Nanobody design against YedF

The target is YedF, a putative bacterial sulfur carrier protein. Its binding site combines a strand and adjoining loops with a neighboring helix, offering hydrophobic side chains and exposed backbone among charged residues. All structures and binding effects described here are computed, and none has been tested experimentally.

Target sequence: MSQNIVPDFRLDMVGEPCPYPAVATLEAMPQLKKGQILEVVSDCPQSINNIPLDAQNHGYTVLDIQQDGPTIRYLIQR

Starting nanobody: QVQLVESGGGLVQAGGSLRLSCAASGSISSSKAEGWYRQAPGKERELVAAIYEAKIKLYADSVKGRFTISRDNAKNTVYLQMNSLKPEDTAVYYCNFRDLWDEFSLGLEIDYWGKGTPVTVSS

Numbering runs sequentially along each chain, without an antibody scheme. At the start, the binder's CDR2 lies across the target's helix and strand. In the framework, binder L47 and A60 touch target F9, while binder E44 and D61 form salt bridges with target K33 and R10, respectively. Each trial changes the binder and is compared with the working design, the best so far.

Trial 1 makes Y52F/K55R/I56P/L58A in CDR2. On the target, Y52 touches E27 and A28, K55 pairs with E16, I56 meets M13 and A24, and L58 meets F9 and A28. Predicted affinity is far lower, and the model cannot place the binder reliably. Proline may distort the loop and alanine may leave a hydrophobic gap, but neither is tested alone.

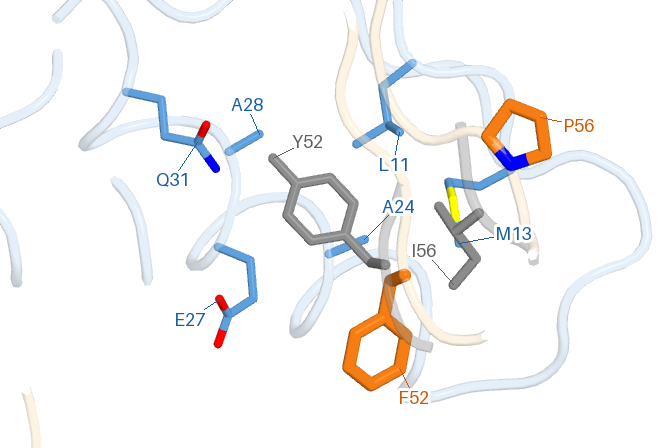
Y52F and I56P overlaid on the earlier pose near target M13, A24, E27 and A28, with old side chains gray, new ones orange and target residues blue. Throughout, dashed lines are the polar contacts of just the one model drawn; the text follows the consensus of the predictions, so the two can differ.

Trial 2 combines A50H/I56F/L58W in CDR2. A50 has no lasting target contact, while I56 and L58 cover the target's M13, A24, F9 and A28. The variant badly underperforms in silico and has no dependable binding geometry. The added rings may be too bulky for this surface.

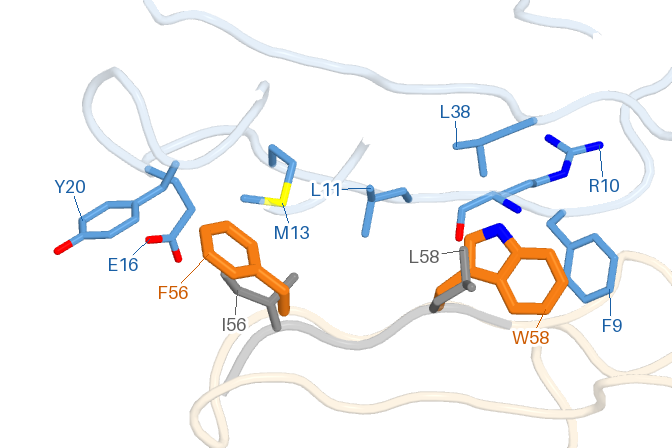
L58W and I56F overlaid on the earlier pose near target F9, L11 and M13.

Trial 3 is Y59P, at a CDR2 residue whose backbone hydrogen-bonds to that of target R10. The change is predicted to be very harmful, leaving the binder's placement uncertain. Proline lacks an amide hydrogen and restricts the backbone, so it probably disrupts this pairing.

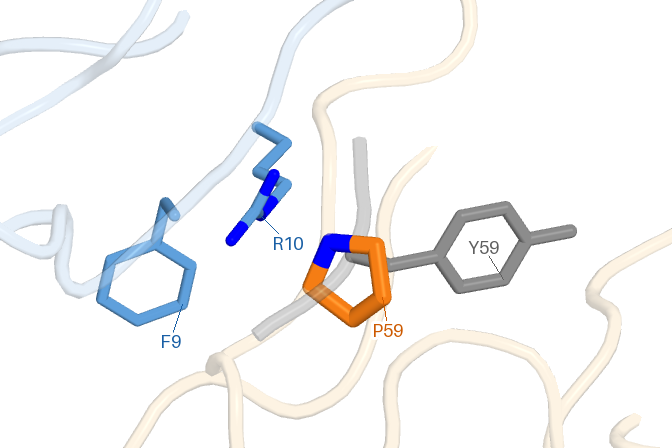
Y59P overlaid on the earlier pose beside target F9 and R10.

Trial 4 tries Y52D/I56Y/L58F, replacing the side chains that lie against target E27, A28, M13, A24 and F9. Predicted binding is sharply reduced, and no reliable complex emerges. Aspartate could be repelled by target E27, and the larger rings could crowd the interface.

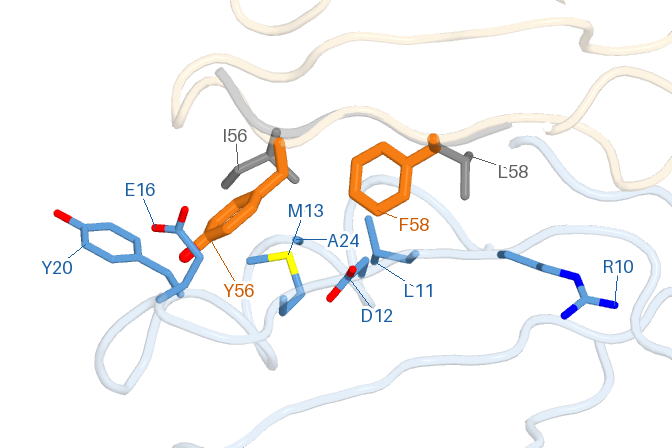
L58F and I56Y overlaid on the earlier pose near target L11, M13 and A24.

Trial 5 makes E53S, at a CDR2 position with no persistent target contact. It outperforms the starting sequence in silico and becomes the working design. Serine makes no lasting contact either, though binder K55 now also rests against target E16. Removing a negative charge may help on a face that carries E16 and E27.

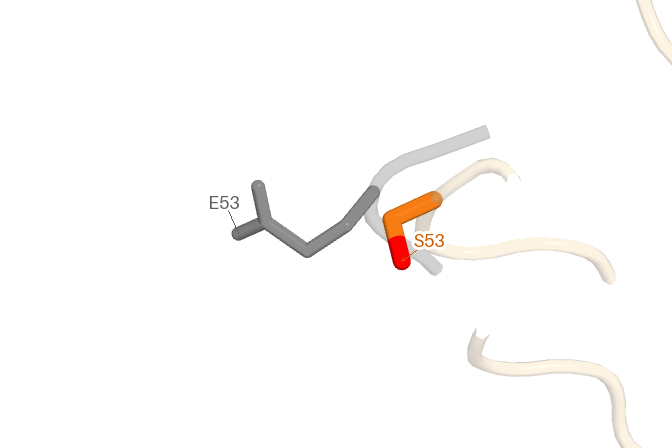
E53S, with no target residue close enough to be drawn.

Trial 6 changes the next residue with A54R, where alanine also stays clear of the target. Predicted affinity is higher, and the change is kept. Arginine finds no stable partner, while binder I56 gains contact with target L11 and binder L58 loses target A28. Attraction to the nearby acidic residues is plausible, but the contacts do not establish a cause.

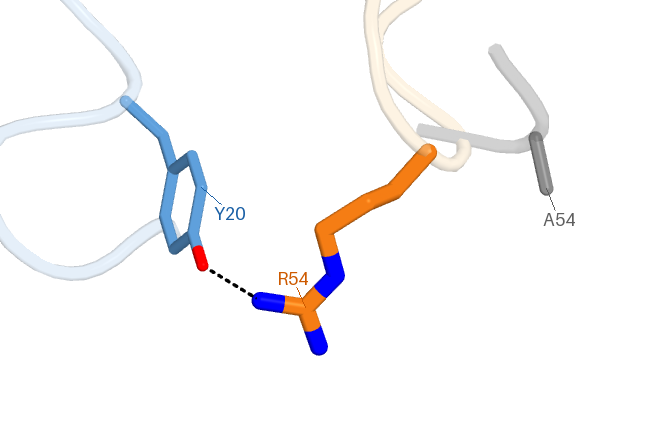
A54R near target Y20.

Trial 7 pairs I56A/L58M. By now I56 touches target L11, M13, E16 and A24, and L58 touches target F9. Predicted binding is improved, and both changes carry forward. A56 retains only M13, but M58 reaches target F9, A28, L32 and L38. Binder S53 now hydrogen-bonds to target E27, and binder R54 forms a salt bridge with target E16. A smaller residue at 56 may let the loop settle, or flexible methionine may fit better between helix and strand.

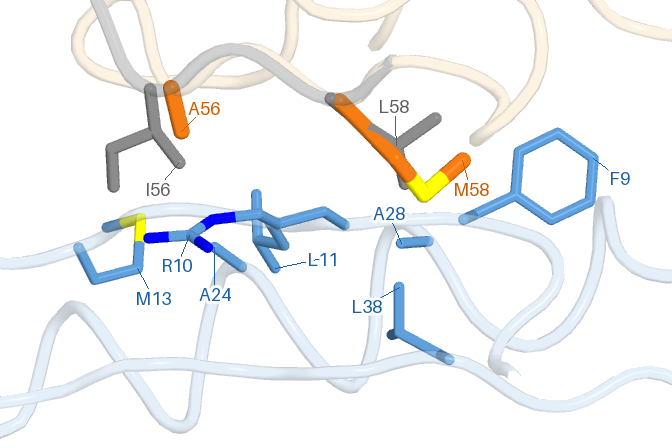
L58M and I56A among target F9, M13, A28 and L38.

Trial 8 makes K32H/Y52H/S53K. Binder K32, in CDR1, grazes target E27, to which S53 hydrogen-bonds. Y52 lies against target E27, A28 and Q31 and hydrogen-bonds to Q31. The set is predicted to be strongly harmful. H52 keeps only E27, and H32 and K53 have no lasting partners. Lost coverage of the helix and lost hydrogen bonds probably outweigh any attraction the new lysine offers.

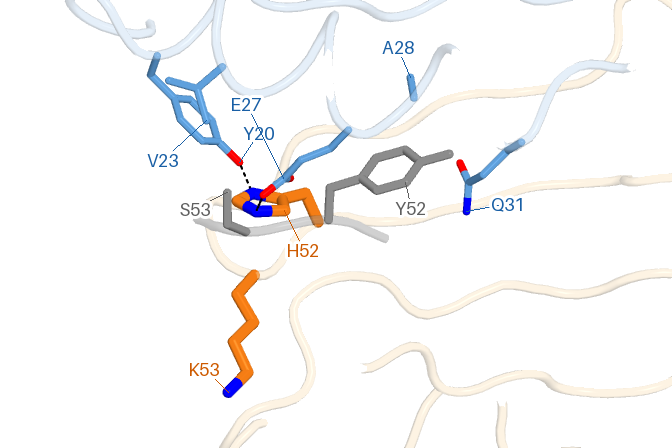
Y52H and S53K beside target E27, A28 and Q31.

Trial 9 combines A33V/Y52F/G107E. Binder A33 in CDR1 and G107 in CDR3 have no regular target contact, while Y52 covers target E27, A28 and Q31. The variant outperforms the working design in silico and replaces it. F52 keeps that coverage but gives up the hydrogen bond to Q31. Binder V33 now touches Q31 and binder R98 hydrogen-bonds to it, while E107 stays out of contact. A better fit around Q31 may explain the gain, and the tyrosine hydroxyl appears dispensable.

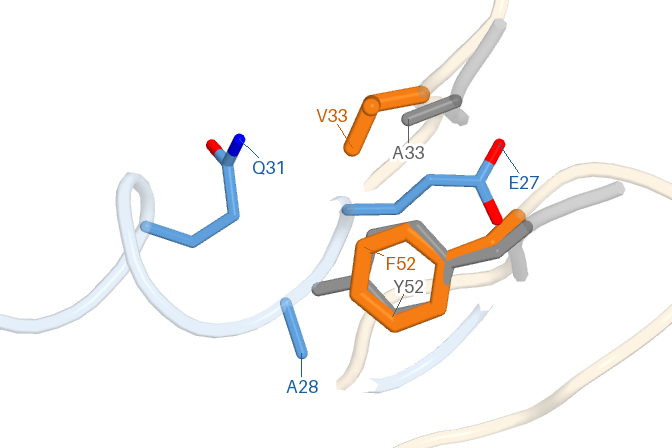
Y52F and A33V beside target E27, A28 and Q31.

Trial 10 is M58L, replacing the methionine that touches target F9, A28, L32 and L38. Predicted binding is essentially unchanged, and the working design keeps methionine. Leucine holds F9 and A28 and meets target Q31 in place of L32 and L38, while binder S53 loses a hydrogen bond to target E27. Either aliphatic side chain seems adequate, which suggests that I56A mattered in trial 7.

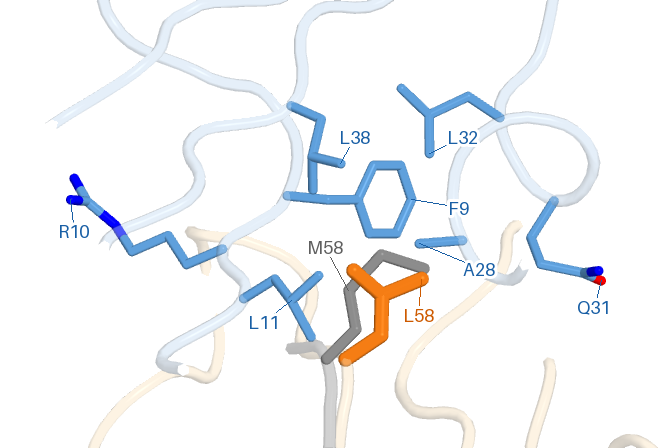
M58L among target F9, A28, Q31, L32 and L38.

Trial 11 tries S53K/R54I/Y59V. S53 hydrogen-bonds to target E27, R54 pairs with target E16 and touches Y20, and Y59 makes the backbone bond to target R10. Predicted affinity is much lower. K53 only brushes E27, I54 shifts to target V23 and A24, and V59 preserves the backbone bond. The lost polar interactions are a likely cost, although removing the tyrosine ring may also matter.

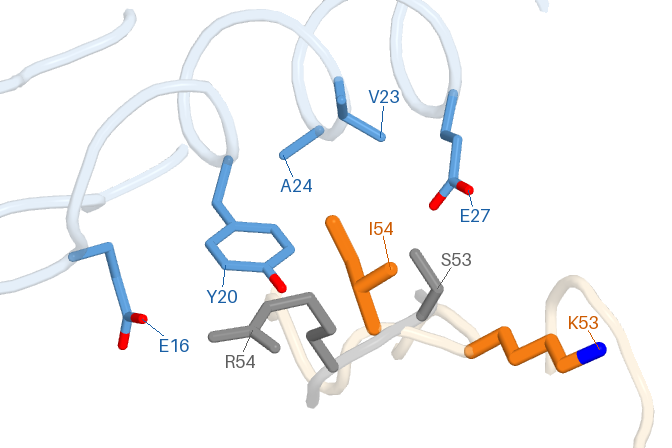
R54I and S53K near target E16, V23, A24 and E27.

Trial 12 makes F52Y/A56Y/Y59L/L100R. F52 covers target E27, A28 and Q31, A56 touches target M13, Y59 pairs with the backbone of target R10, and L100 in CDR3 has no lasting contact. The variant underperforms by a wide margin in silico. Y52 and L59 keep the earlier contacts, R100 adds none, and Y56 extends to target E16 and A24. Binder K55 gains a salt bridge with E16, while binder R54 leaves target Y20. Bulk at 56 may displace the loop, but the contacts do not clearly explain the loss.

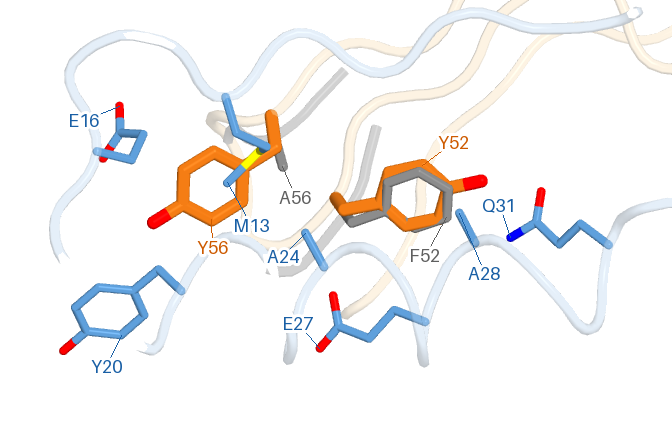
F52Y and A56Y near target M13, E16, A24, E27 and Q31.

Trial 13 combines S30G/K55G/M58L/R98K. S30 in CDR1 and K55 have no persistent contact, M58 touches target F9, A28, L32 and L38, and R98 in CDR3 hydrogen-bonds to target Q31. Together the changes are predicted to be helpful, and they enter the working design. L58 meets F9, A28 and Q31, K98 only skims Q31, and neither glycine engages the target. Binder D61 gains contact with target D8, while binder S53 loses its hydrogen bond to target E27. Since M58L alone was neutral, the other changes probably contribute, perhaps through loop shape, but the contacts give no clear reason.

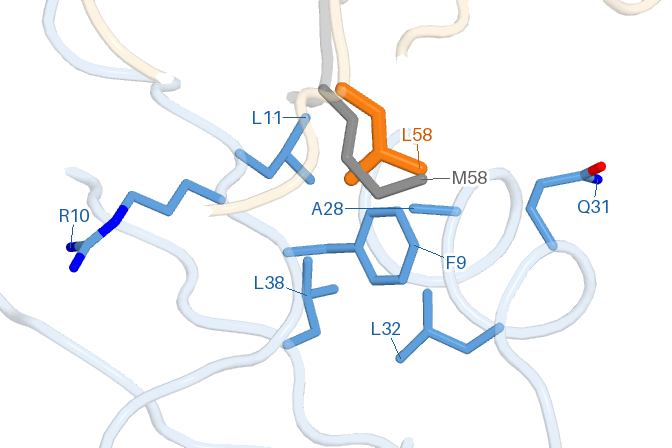
M58L beside target F9, A28 and Q31.

Trial 14 is L58D, at the leucine lying against target F9, A28 and Q31. Predicted binding is greatly reduced, and the model finds no trustworthy placement. A short, charged side chain would be costly to bury here and could not replace leucine's hydrophobic contact.

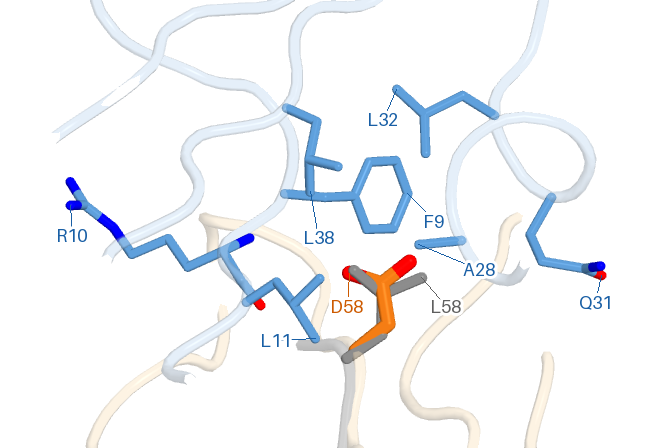
L58D overlaid on the earlier pose near target F9, A28 and Q31.

Trial 15 tries F52L/S53F/L58S/K98R. F52 and L58 together cover target F9, E27, A28 and Q31, while S53 and K98 lightly touch E27 and Q31, respectively. The combination is predicted to be severely harmful, and its binding geometry is unresolved. Shrinking both central hydrophobic residues is a plausible cause, as is the new bulk at 53.

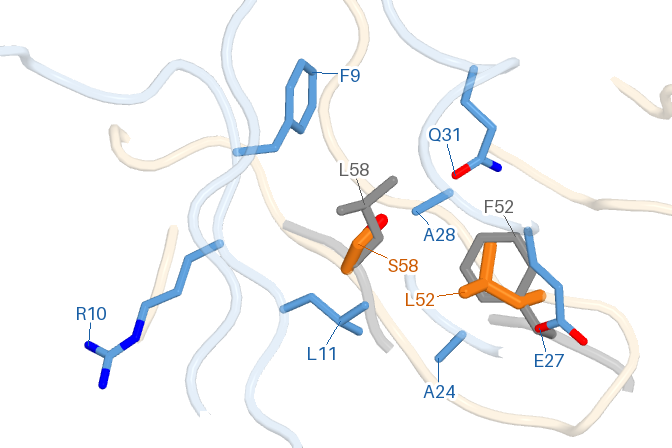
F52L and L58S near target F9, E27, A28 and Q31.

Trial 16 makes V33A/F52V/L58P/K98L. Binder V33 and K98 graze target Q31, F52 covers target E27, A28 and Q31, and L58 spans target F9, A28 and Q31. Predicted affinity falls steeply. V52 touches target A24, E27 and A28, and P58 touches target L11 and A28, so both lose Q31 and position 58 also loses F9. A33 and L98 remain marginal. Binder S53 regains hydrogen bonds to E27, but these apparently cannot make up for the changes in packing.

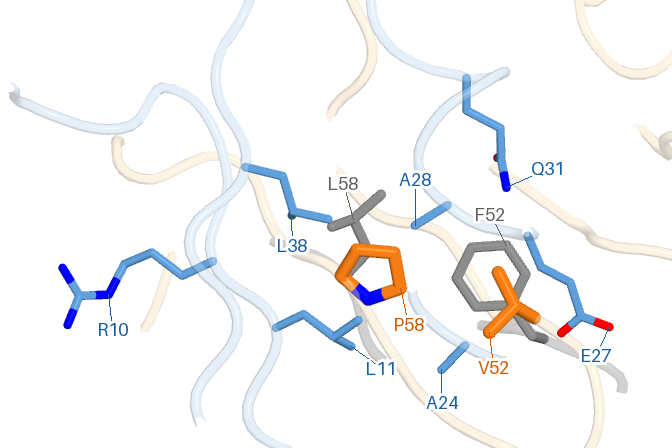
L58P and F52V near target L11, A24, E27 and A28.

Trial 17 pairs F52D/K98A, replacing the ring over target E27, A28 and Q31 and the lysine at the edge of Q31. The pair heavily underperforms in silico. D52 sits close to the like charge of E27, and A98 has no lasting contact. Repulsion and the loss of the ring are the likely causes.

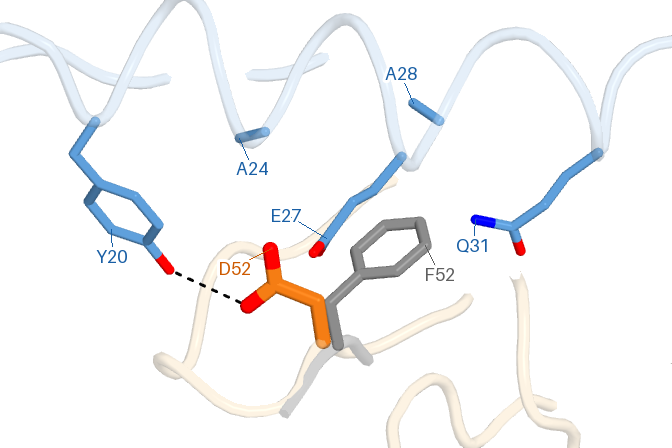
F52D near target E27, A28 and Q31.

Trial 18 combines G30S/K57L/F104D/L106D. K57 in CDR2 lightly touches target R10, L11 and D12, while G30 and the CDR3 residues F104 and L106 make no regular contact. The changes are predicted to be harmless but bring no clear gain, so the working design stands. L57 keeps the same faint contacts and the others remain unengaged, suggesting that these positions are peripheral.

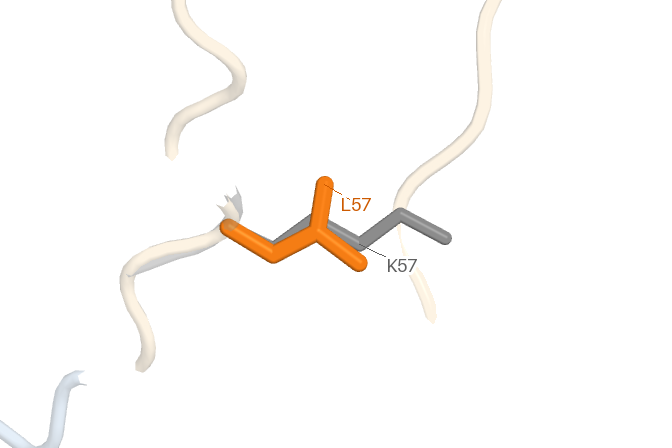
K57L, with no target residue close enough to be drawn.

The best design overall comes from trial 13. It carries S30G/A33V/Y52F/E53S/A54R/K55G/I56A/R98K/G107E, with leucine restored at 58. Its interface is modeled with confidence, and its predicted binding is far better than that of the starting nanobody.

Final nanobody: QVQLVESGGGLVQAGGSLRLSCAASGSISGSKVEGWYRQAPGKERELVAAIFSRGAKLYADSVKGRFTISRDNAKNTVYLQMNSLKPEDTAVYYCNFKDLWDEFSLELEIDYWGKGTPVTVSS

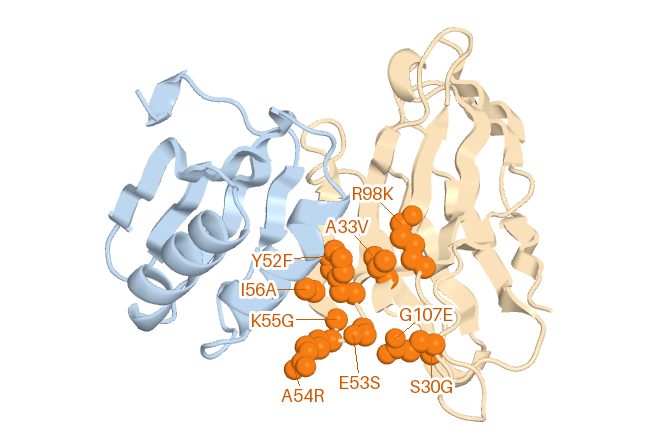
The final complex, with the target pale blue, the binder pale orange and side chains that differ from the start as orange spheres.

The predictions favor a binder that covers target F9, A28 and Q31 with well-fitted hydrophobic side chains. That means phenylalanine or tyrosine at binder position 52 and leucine or methionine at 58, supported by framework L47 and A60. Binder position 59 needs a backbone able to pair with target R10, and Y59 is present in every design carried forward. Around this center, binder D61 bonds to the backbone of target D8 and forms a salt bridge with target R10, while binder E44 and R45 engage target K33. These framework positions are never varied.

Near the target's acidic E16 and E27, the predictions favor serine at binder position 53 and arginine at 54, along with a small residue at 56 against target M13. The clearest things to avoid are proline at 59 and aspartate at 58, each predicted to be very harmful alone. Aspartate or a smaller side chain at 52, lysine or phenylalanine at 53, and aromatic rings at 56 or 58 also look unfavorable, though that evidence comes only from combined changes.